User: How can a binder cover a greasy patch of helix and strand while accommodating the charges around its rim? That is the problem at this site on an archaeal ACT domain protein, and the starting design is a 66-residue minibinder with two helices.

Target: MATISNIGELLKKMQPELRDGKFYFCSVEPSQLMSLASLLDCVLCIQREKEGLSVVFSEDAKESMETICSKKIIGPFALITLNVHSDLLAVGFLAKITAALAKEGISANAMSAYHHDHLLVPYGLKGDAMGALKALGN

Starting design: GHHDKDEQKRRLMRLFMQMLEIFLQMVEEAKEKGEFNEEEKAEAARQLEQLVRAFEESMERIRRRQ

Predicted starting complex, target first:
Amino acid sequence: MATISNIGELLKKMQPELRDGKFYFCSVEPSQLMSLASLLDCVLCIQREKEGLSVVFSEDAKESMETICSKKIIGPFALITLNVHSDLLAVGFLAKITAALAKEGISANAMSAYHHDHLLVPYGLKGDAMGALKALGN
Amino acid sequence: GHHDKDEQKRRLMRLFMQMLEIFLQMVEEAKEKGEFNEEEKAEAARQLEQLVRAFEESMERIRRRQ
């Protein structure tokens, strides 16, 4: 038995769900951590990198984040939830998803592969992304 | 719905743990540099209290949503 066969079952069982709204990504200086405390309702994730804090947030926070971000805000993105339990990070699963999106011309760079079972895709390509993901499941 | 509330609570808890971890790392780094006197210690305590309060307020807003 190989890990690829487990990936096939994951692909068939995933139920990609397109979430409402637009999402954005930017970098925040670590010294600004507490500035994010007032925006918890709109922040999806914060990750510390050596270059700063990587923050994913909903469009409701965009104006506030423009005063906090240390670099250009990137977006808009659509958020797609992969409703597959526990094995989402299985070896090869994300590679298959990324390849399928790339085949449709949809960039799934570092910002689309989040360790919390979500994908960020360019907002204008959300329909194509959902179509590609559903085709992978059959 | 109830499923959506559970999702938002899990998101918020994860976010809180991420921010707390980052905060504590920064405090430890300051201590290692010898930059953690009584004034800085008091400020860190205030910031932690602020973070906890912000989390509790956000959790309360999720609880009240219909």

Expert: The target offers L33, M34, L36, A37 and L40 on a helix and I46 on a strand, bordered by R19, D41 and R48. The binder's first helix covers much of this patch, and its second lies along the target helix. Every structure and effect on binding here comes from computational prediction, not measurement.

User: The first round changes the binder's E to L at position 7 and L to F at position 51. What happens?

Expert: The pair is expected to hurt badly. Binder E7 forms a salt bridge with target R19, whereas leucine only grazes target H116. Binder F51 keeps the contact with target M34 and adds L40. The lost charge pairing or the bulkier ring could be responsible.

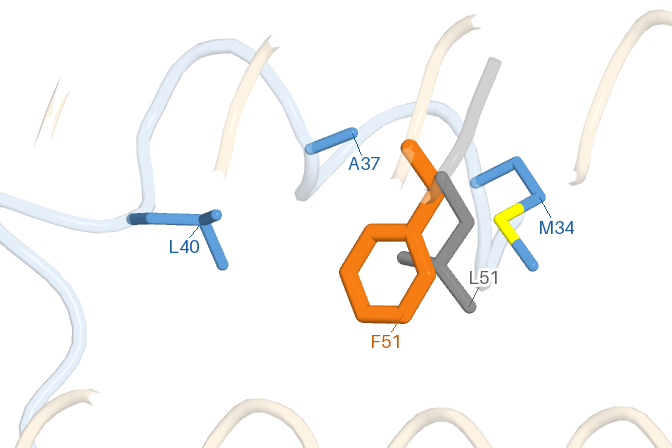
L to F at binder position 51 near target M34, A37 and L40, with the old side chain gray, the new one orange and target residues blue. These views use one predicted model apiece and draw its polar contacts as dashes; the discussion ignores those that don't recur across predictions.

User: What about R to H at position 14 and E to D at position 29?

Expert: These should hurt. Binder position 14 goes from no stable contact to brushing target Y114, and the shorter D29 retains the salt bridge to target R48. The contacts leave the decline unexplained.

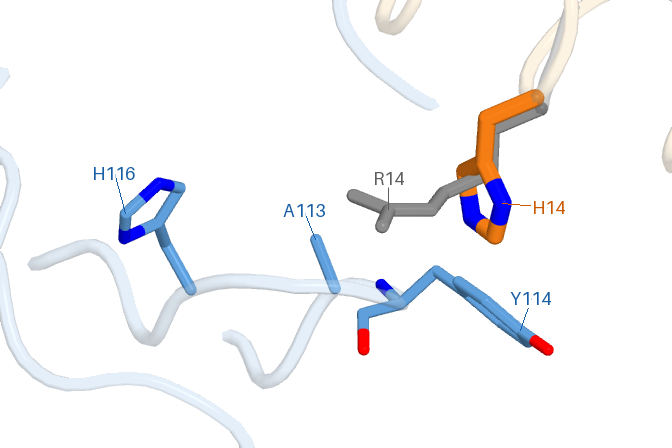
R to H at binder position 14, with target A113, Y114 and H116.

User: And Q to N at position 25 with M to F at position 26?

Expert: Binding is predicted to suffer. Either amide at binder position 25 just skims target R48. Binder M26 rests against target P30, and phenylalanine extends that to L33 and R48, so touching more of the target is no guarantee of improvement.

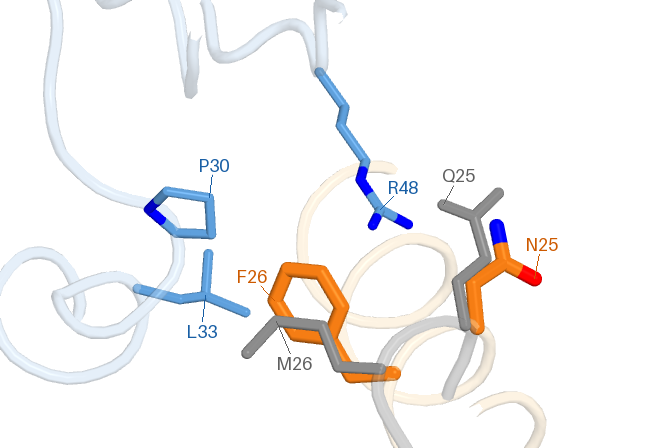
M to F at binder position 26 and Q to N at 25, with target P30, L33 and R48.

User: Suppose E becomes V at position 29 and Q becomes M at position 50.

Expert: That is expected to hurt. Binder M50 lies more fully against target M34 than the glutamine does, but V29 gives up the salt bridge to target R48. The lost charge pair may outweigh the added hydrophobic contact.

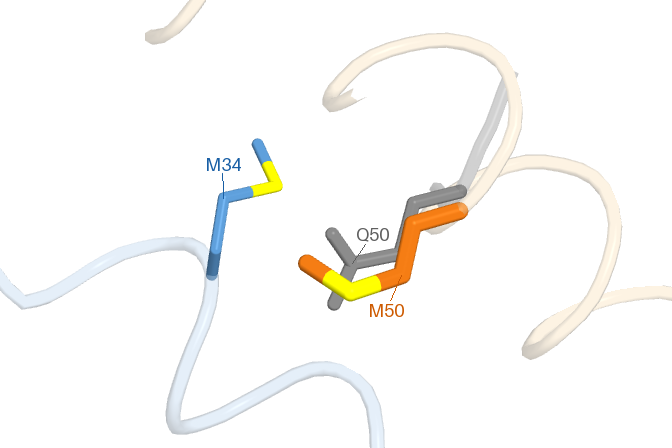
Q to M at binder position 50, beside target M34.

User: How do R to M at position 61 and R to H at position 65 fare?

Expert: The prediction is that they hurt. Binder R61 pairs with target D41, and R65 lightly touches it. Neither replacement holds a contact, which suggests this acidic edge favors a long, positively charged partner.

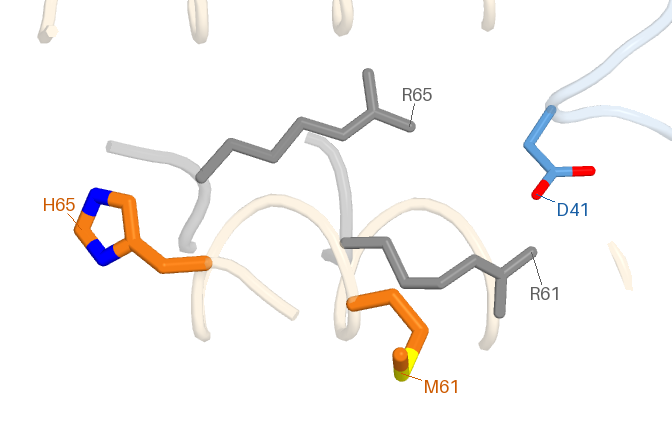
R to M at binder position 61 and R to H at 65, with target D41.

User: Next come E to V at position 7, Q to N at 25, A to I at 54 and F to M at 55.

Expert: Together they are expected to hurt severely, and the binder cannot be placed reliably. Beforehand, binder E7 pairs with target R19, Q25 and F55 graze target R48 and L40, and A54 sits against target A37. Two facing alanines may leave little room for isoleucine, though no substitution is isolated here.

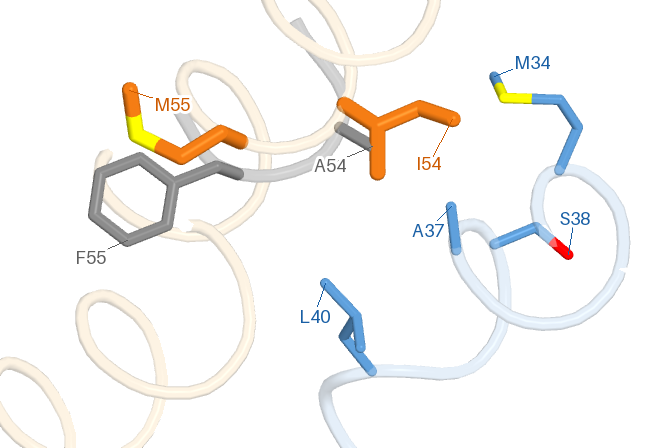
A to I at binder position 54 and F to M at 55, with target M34, A37, S38 and L40.

User: What of Q to L at position 50 and A to V at position 54?

Expert: Expect these to hurt greatly, again with no dependable binding arrangement. Binder Q50 originally only brushes target M34. As both this round and the previous one enlarge binder A54, crowding against target A37 is a plausible shared cause.

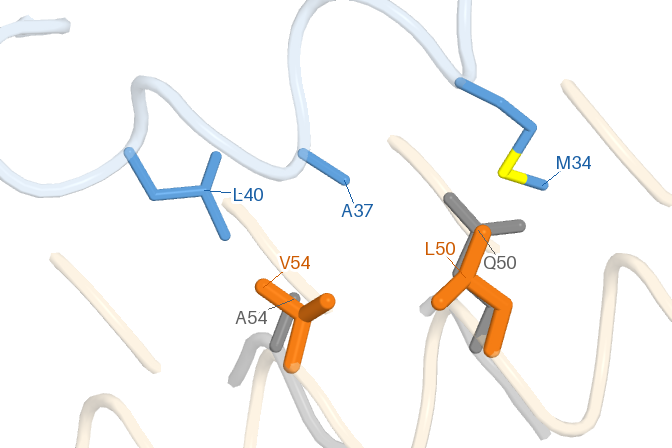
A to V at binder position 54 and Q to L at 50, with target M34, A37 and L40.

User: Now E to R at position 7 and L to A at position 15?

Expert: This pair is expected to help, and it gives the best design so far. Binder R7 trades the salt bridge with target R19 for one with E17 and hydrogen bonds to N83, while lying against R19 despite their like charges. Binder L15 touches target L40, V43, C45 and I46, but alanine keeps only V43.

Meanwhile, binder F16 and F55 settle against target L40 and binder Q18 against target I46, while binder R11 loses its hydrogen bonds to the target backbone. The smaller side chain may let the helices reseat, but the credit belongs to the pair, and both substitutions carry forward.

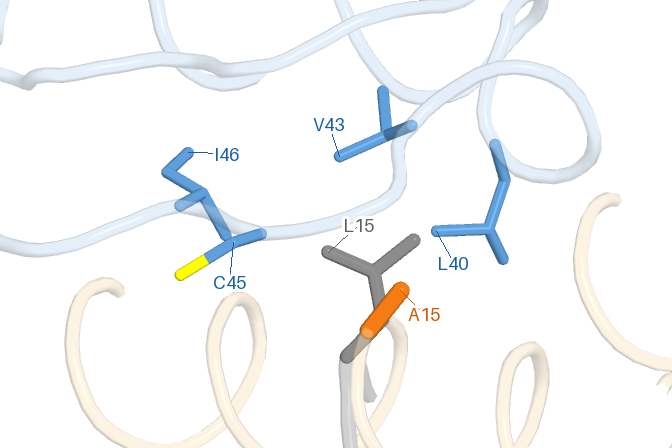
L to A at binder position 15, with target L40, V43, C45 and I46.

User: On that design, what do R to H at position 14 and M to L at position 19 do?

Expert: They are predicted to hurt. Either residue at binder position 14 grazes target L44, and binder L19 meets the same target residues as methionine: L33, L36, A37, L40 and I46. Binder L51 gains target M34 while binder F55 loses target L40. These small shifts offer no clear explanation.

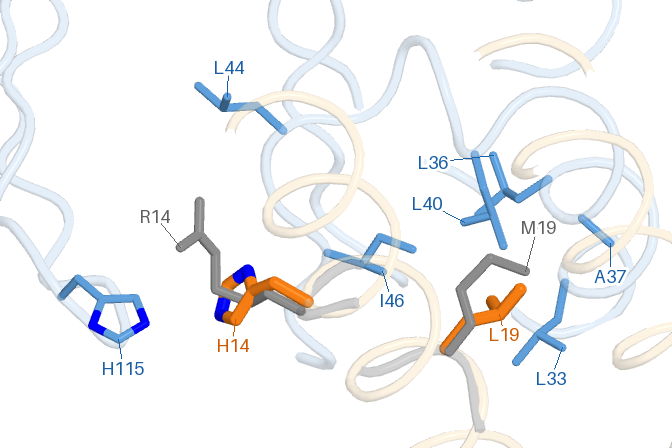
M to L at binder position 19 and R to H at 14, with target L33, L36, A37, L40, L44, I46 and H115.

User: And R to Q at position 11 with S to Q at position 58?

Expert: These are expected to make little difference, so neither is kept. Binder Q11 leans on target L44 as arginine does. Binder S58 touches target D41, while the longer glutamine also reaches S38 and hydrogen bonds to the backbone of A37, L40 and D41. Losses elsewhere may offset this, as binder M19 leaves target I46 and binder F55 leaves target L40.

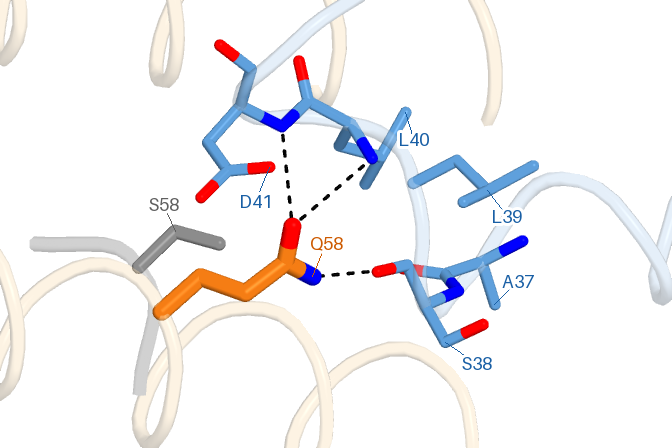
S to Q at binder position 58, with target A37, S38, L39, L40 and D41.

User: How about M to Q at position 26 and L to F at position 51?

Expert: Against the best design so far, they should hurt. Binder Q26 replaces nonpolar contact with target P30 by a hydrogen bond to its backbone. Binder F51 presses on target A37, which leucine only grazes, and binder M19 loses that contact. The ring may disturb its neighbors' fit.

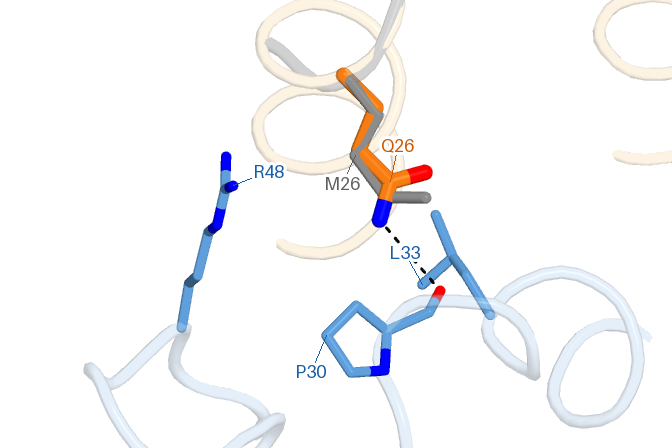
M to Q at binder position 26, with target P30, L33 and R48.

User: What follows from F to N at position 16 and A to E at position 54?

Expert: They are expected to hurt sharply, leaving no trustworthy model of the complex. Asparagine removes the ring that binder F16 lays against target L40, and glutamate puts bulk and charge opposite target A37. Either could spoil a hydrophobic fit.

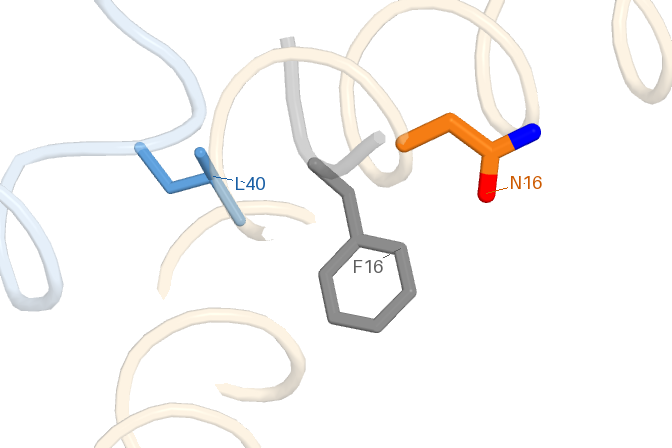
F to N at binder position 16, laid onto the earlier design's pose, with target L40.

User: Consider R to H at position 7, F to Y at 16, L to R at 51 and R to L at 61.

Expert: The set is predicted to hurt heavily, and the binder's placement becomes uncertain. It removes the arginines that pair with target E17 and D41, adds a hydroxyl near target L40, and brings charge near target M34 and A37. The blame cannot be divided among them.

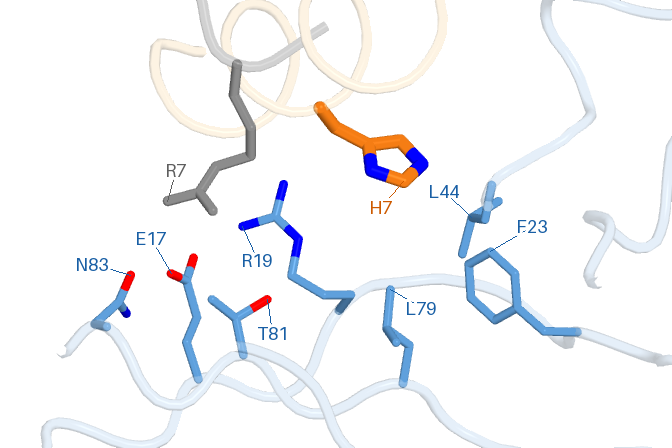
R to H at binder position 7, laid onto the earlier design's pose, with target E17, R19, F23, L44, L79, T81 and N83.

User: What about R to W at position 7, M to R at 26, Q to W at 47 and F to W at 55?

Expert: These are expected to hurt. Binder W7 lies against target R19, L79 and T81 but forfeits the polar bonds to E17 and N83. Binder R26 still touches target P30, yet brings positive charge close to R48. Binder W47 spreads from target M34 to L33 and A37, and W55 stays on target L40. The added aromatic surface apparently fails to compensate, even with binder R11 now pairing with target D41.

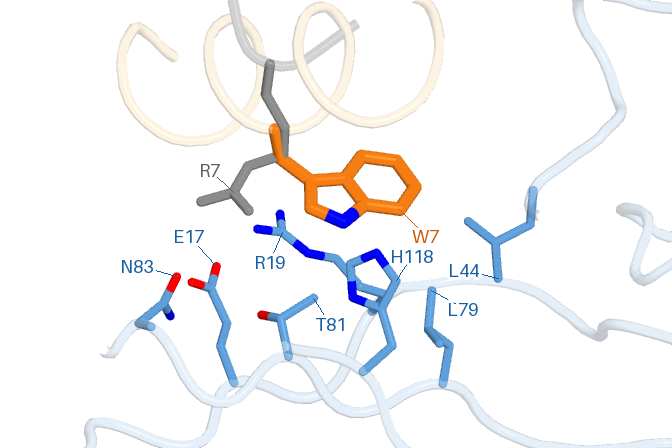
R to W at binder position 7, with target E17, R19, L44, L79, T81, N83 and H118.

User: And M to P at position 26 with Q to H at position 50?

Expert: Predicted binding is hurt badly, with no reliable docking. In the best design so far, binder M26 touches target P30 and binder Q50 touches target M34. Proline lacks the backbone NH that a helix needs and may distort the first helix, although histidine could contribute.

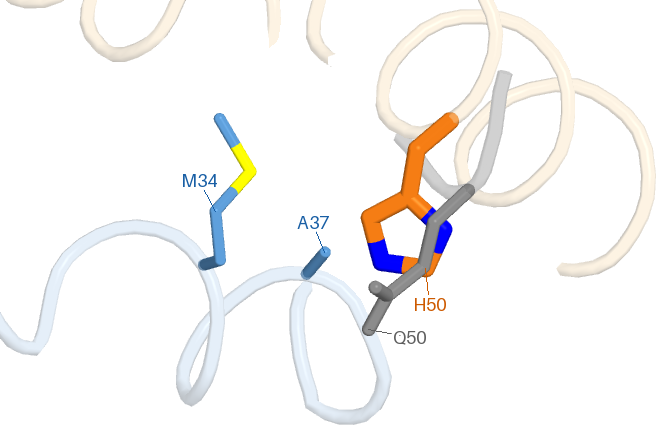
Q to H at binder position 50, with target M34 and A37.

User: Take R to H at position 14, F to H at 23, S to Q at 58 and R to M at 65.

Expert: This combination is expected to hurt a great deal. Binder Q58 again bonds to the target backbone, while position 14 still grazes target L44 and position 65 still has no partner. Binder F23 sits against target L33, which the more polar histidine hardly reaches, so weaker hydrophobic cover is one possible cause. Histidine at position 14 is also suspect, since every variant carrying it declines.

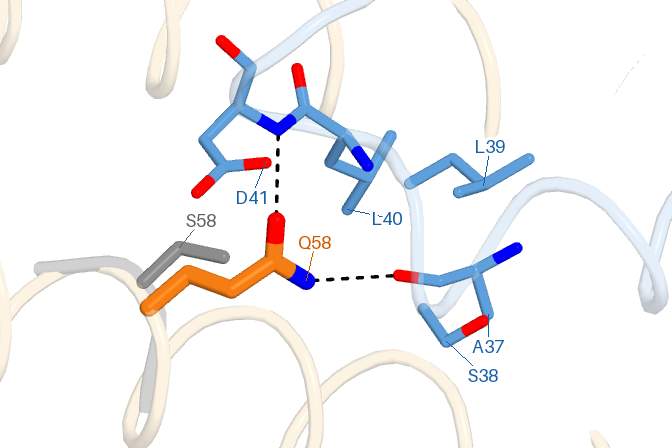
S to Q at binder position 58, with target A37, S38, L39, L40 and D41.

User: What happens with H to A at position 3, R to Q at 11, M to L at 19 and S to Q at 58?

Expert: These are expected to help, and all carry forward. Binder position 3 stays clear of the target, Q11 keeps target L44, L19 preserves methionine's hydrophobic contacts, and Q58 adds its backbone hydrogen bonds. Binder A15 gains target L40 as F55 loses it, and binder L51 settles against target M34 and A37.

The two glutamines alone are roughly neutral, so the gain seems to need A3, L19 or both. Leucine may fit the patch more snugly, and its earlier poor showing could reflect the accompanying H14.

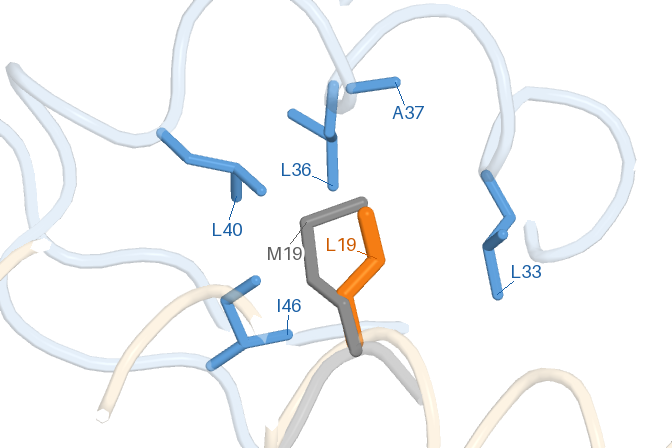
M to L at binder position 19, with target L33, L36, A37, L40 and I46.

User: Which design is best overall?

Expert: The one just described, which is predicted to bind far better than the start and has a confidently modelled interface. It carries A3, R7, Q11, A15, L19 and Q58.

Final design: GHADKDRQKRQLMRAFMQLLEIFLQMVEEAKEKGEFNEEEKAEAARQLEQLVRAFEEQMERIRRRQ

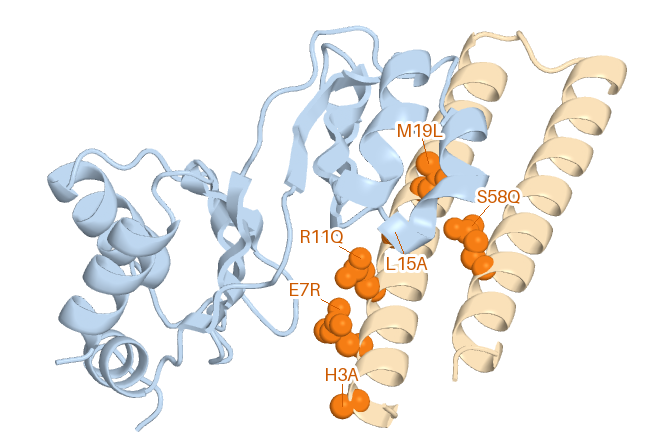
The final complex, with the target pale blue, the binder pale orange and side chains that differ from the start as orange spheres.

User: So what does this target want from a binder?

Expert: The predictions favor a closely fitted hydrophobic center. Binder L19 and I22 cover target L33 and I46, binder L12 and F16 meet target L40, and binder F23, M26 and L51 cover target L33, P30 and M34, respectively. Alanine suits binder positions 15 and 54, facing target V43 and A37.

Around that center, they favor glutamines at binder positions 18 and 58 to bond with the target backbone, an acid at 29 for target R48, and arginine at 61 for target D41. Arginine at binder position 7 is favored together with A15, though in the final model it lies against target R19 without the E17 salt bridge.

Although the substitutions come in groups, the predictions argue against enlarging binder A54, making F16 or F23 more polar, replacing M26, putting histidine at 14 or phenylalanine at 51, and removing the salt bridges to target R48 and D41.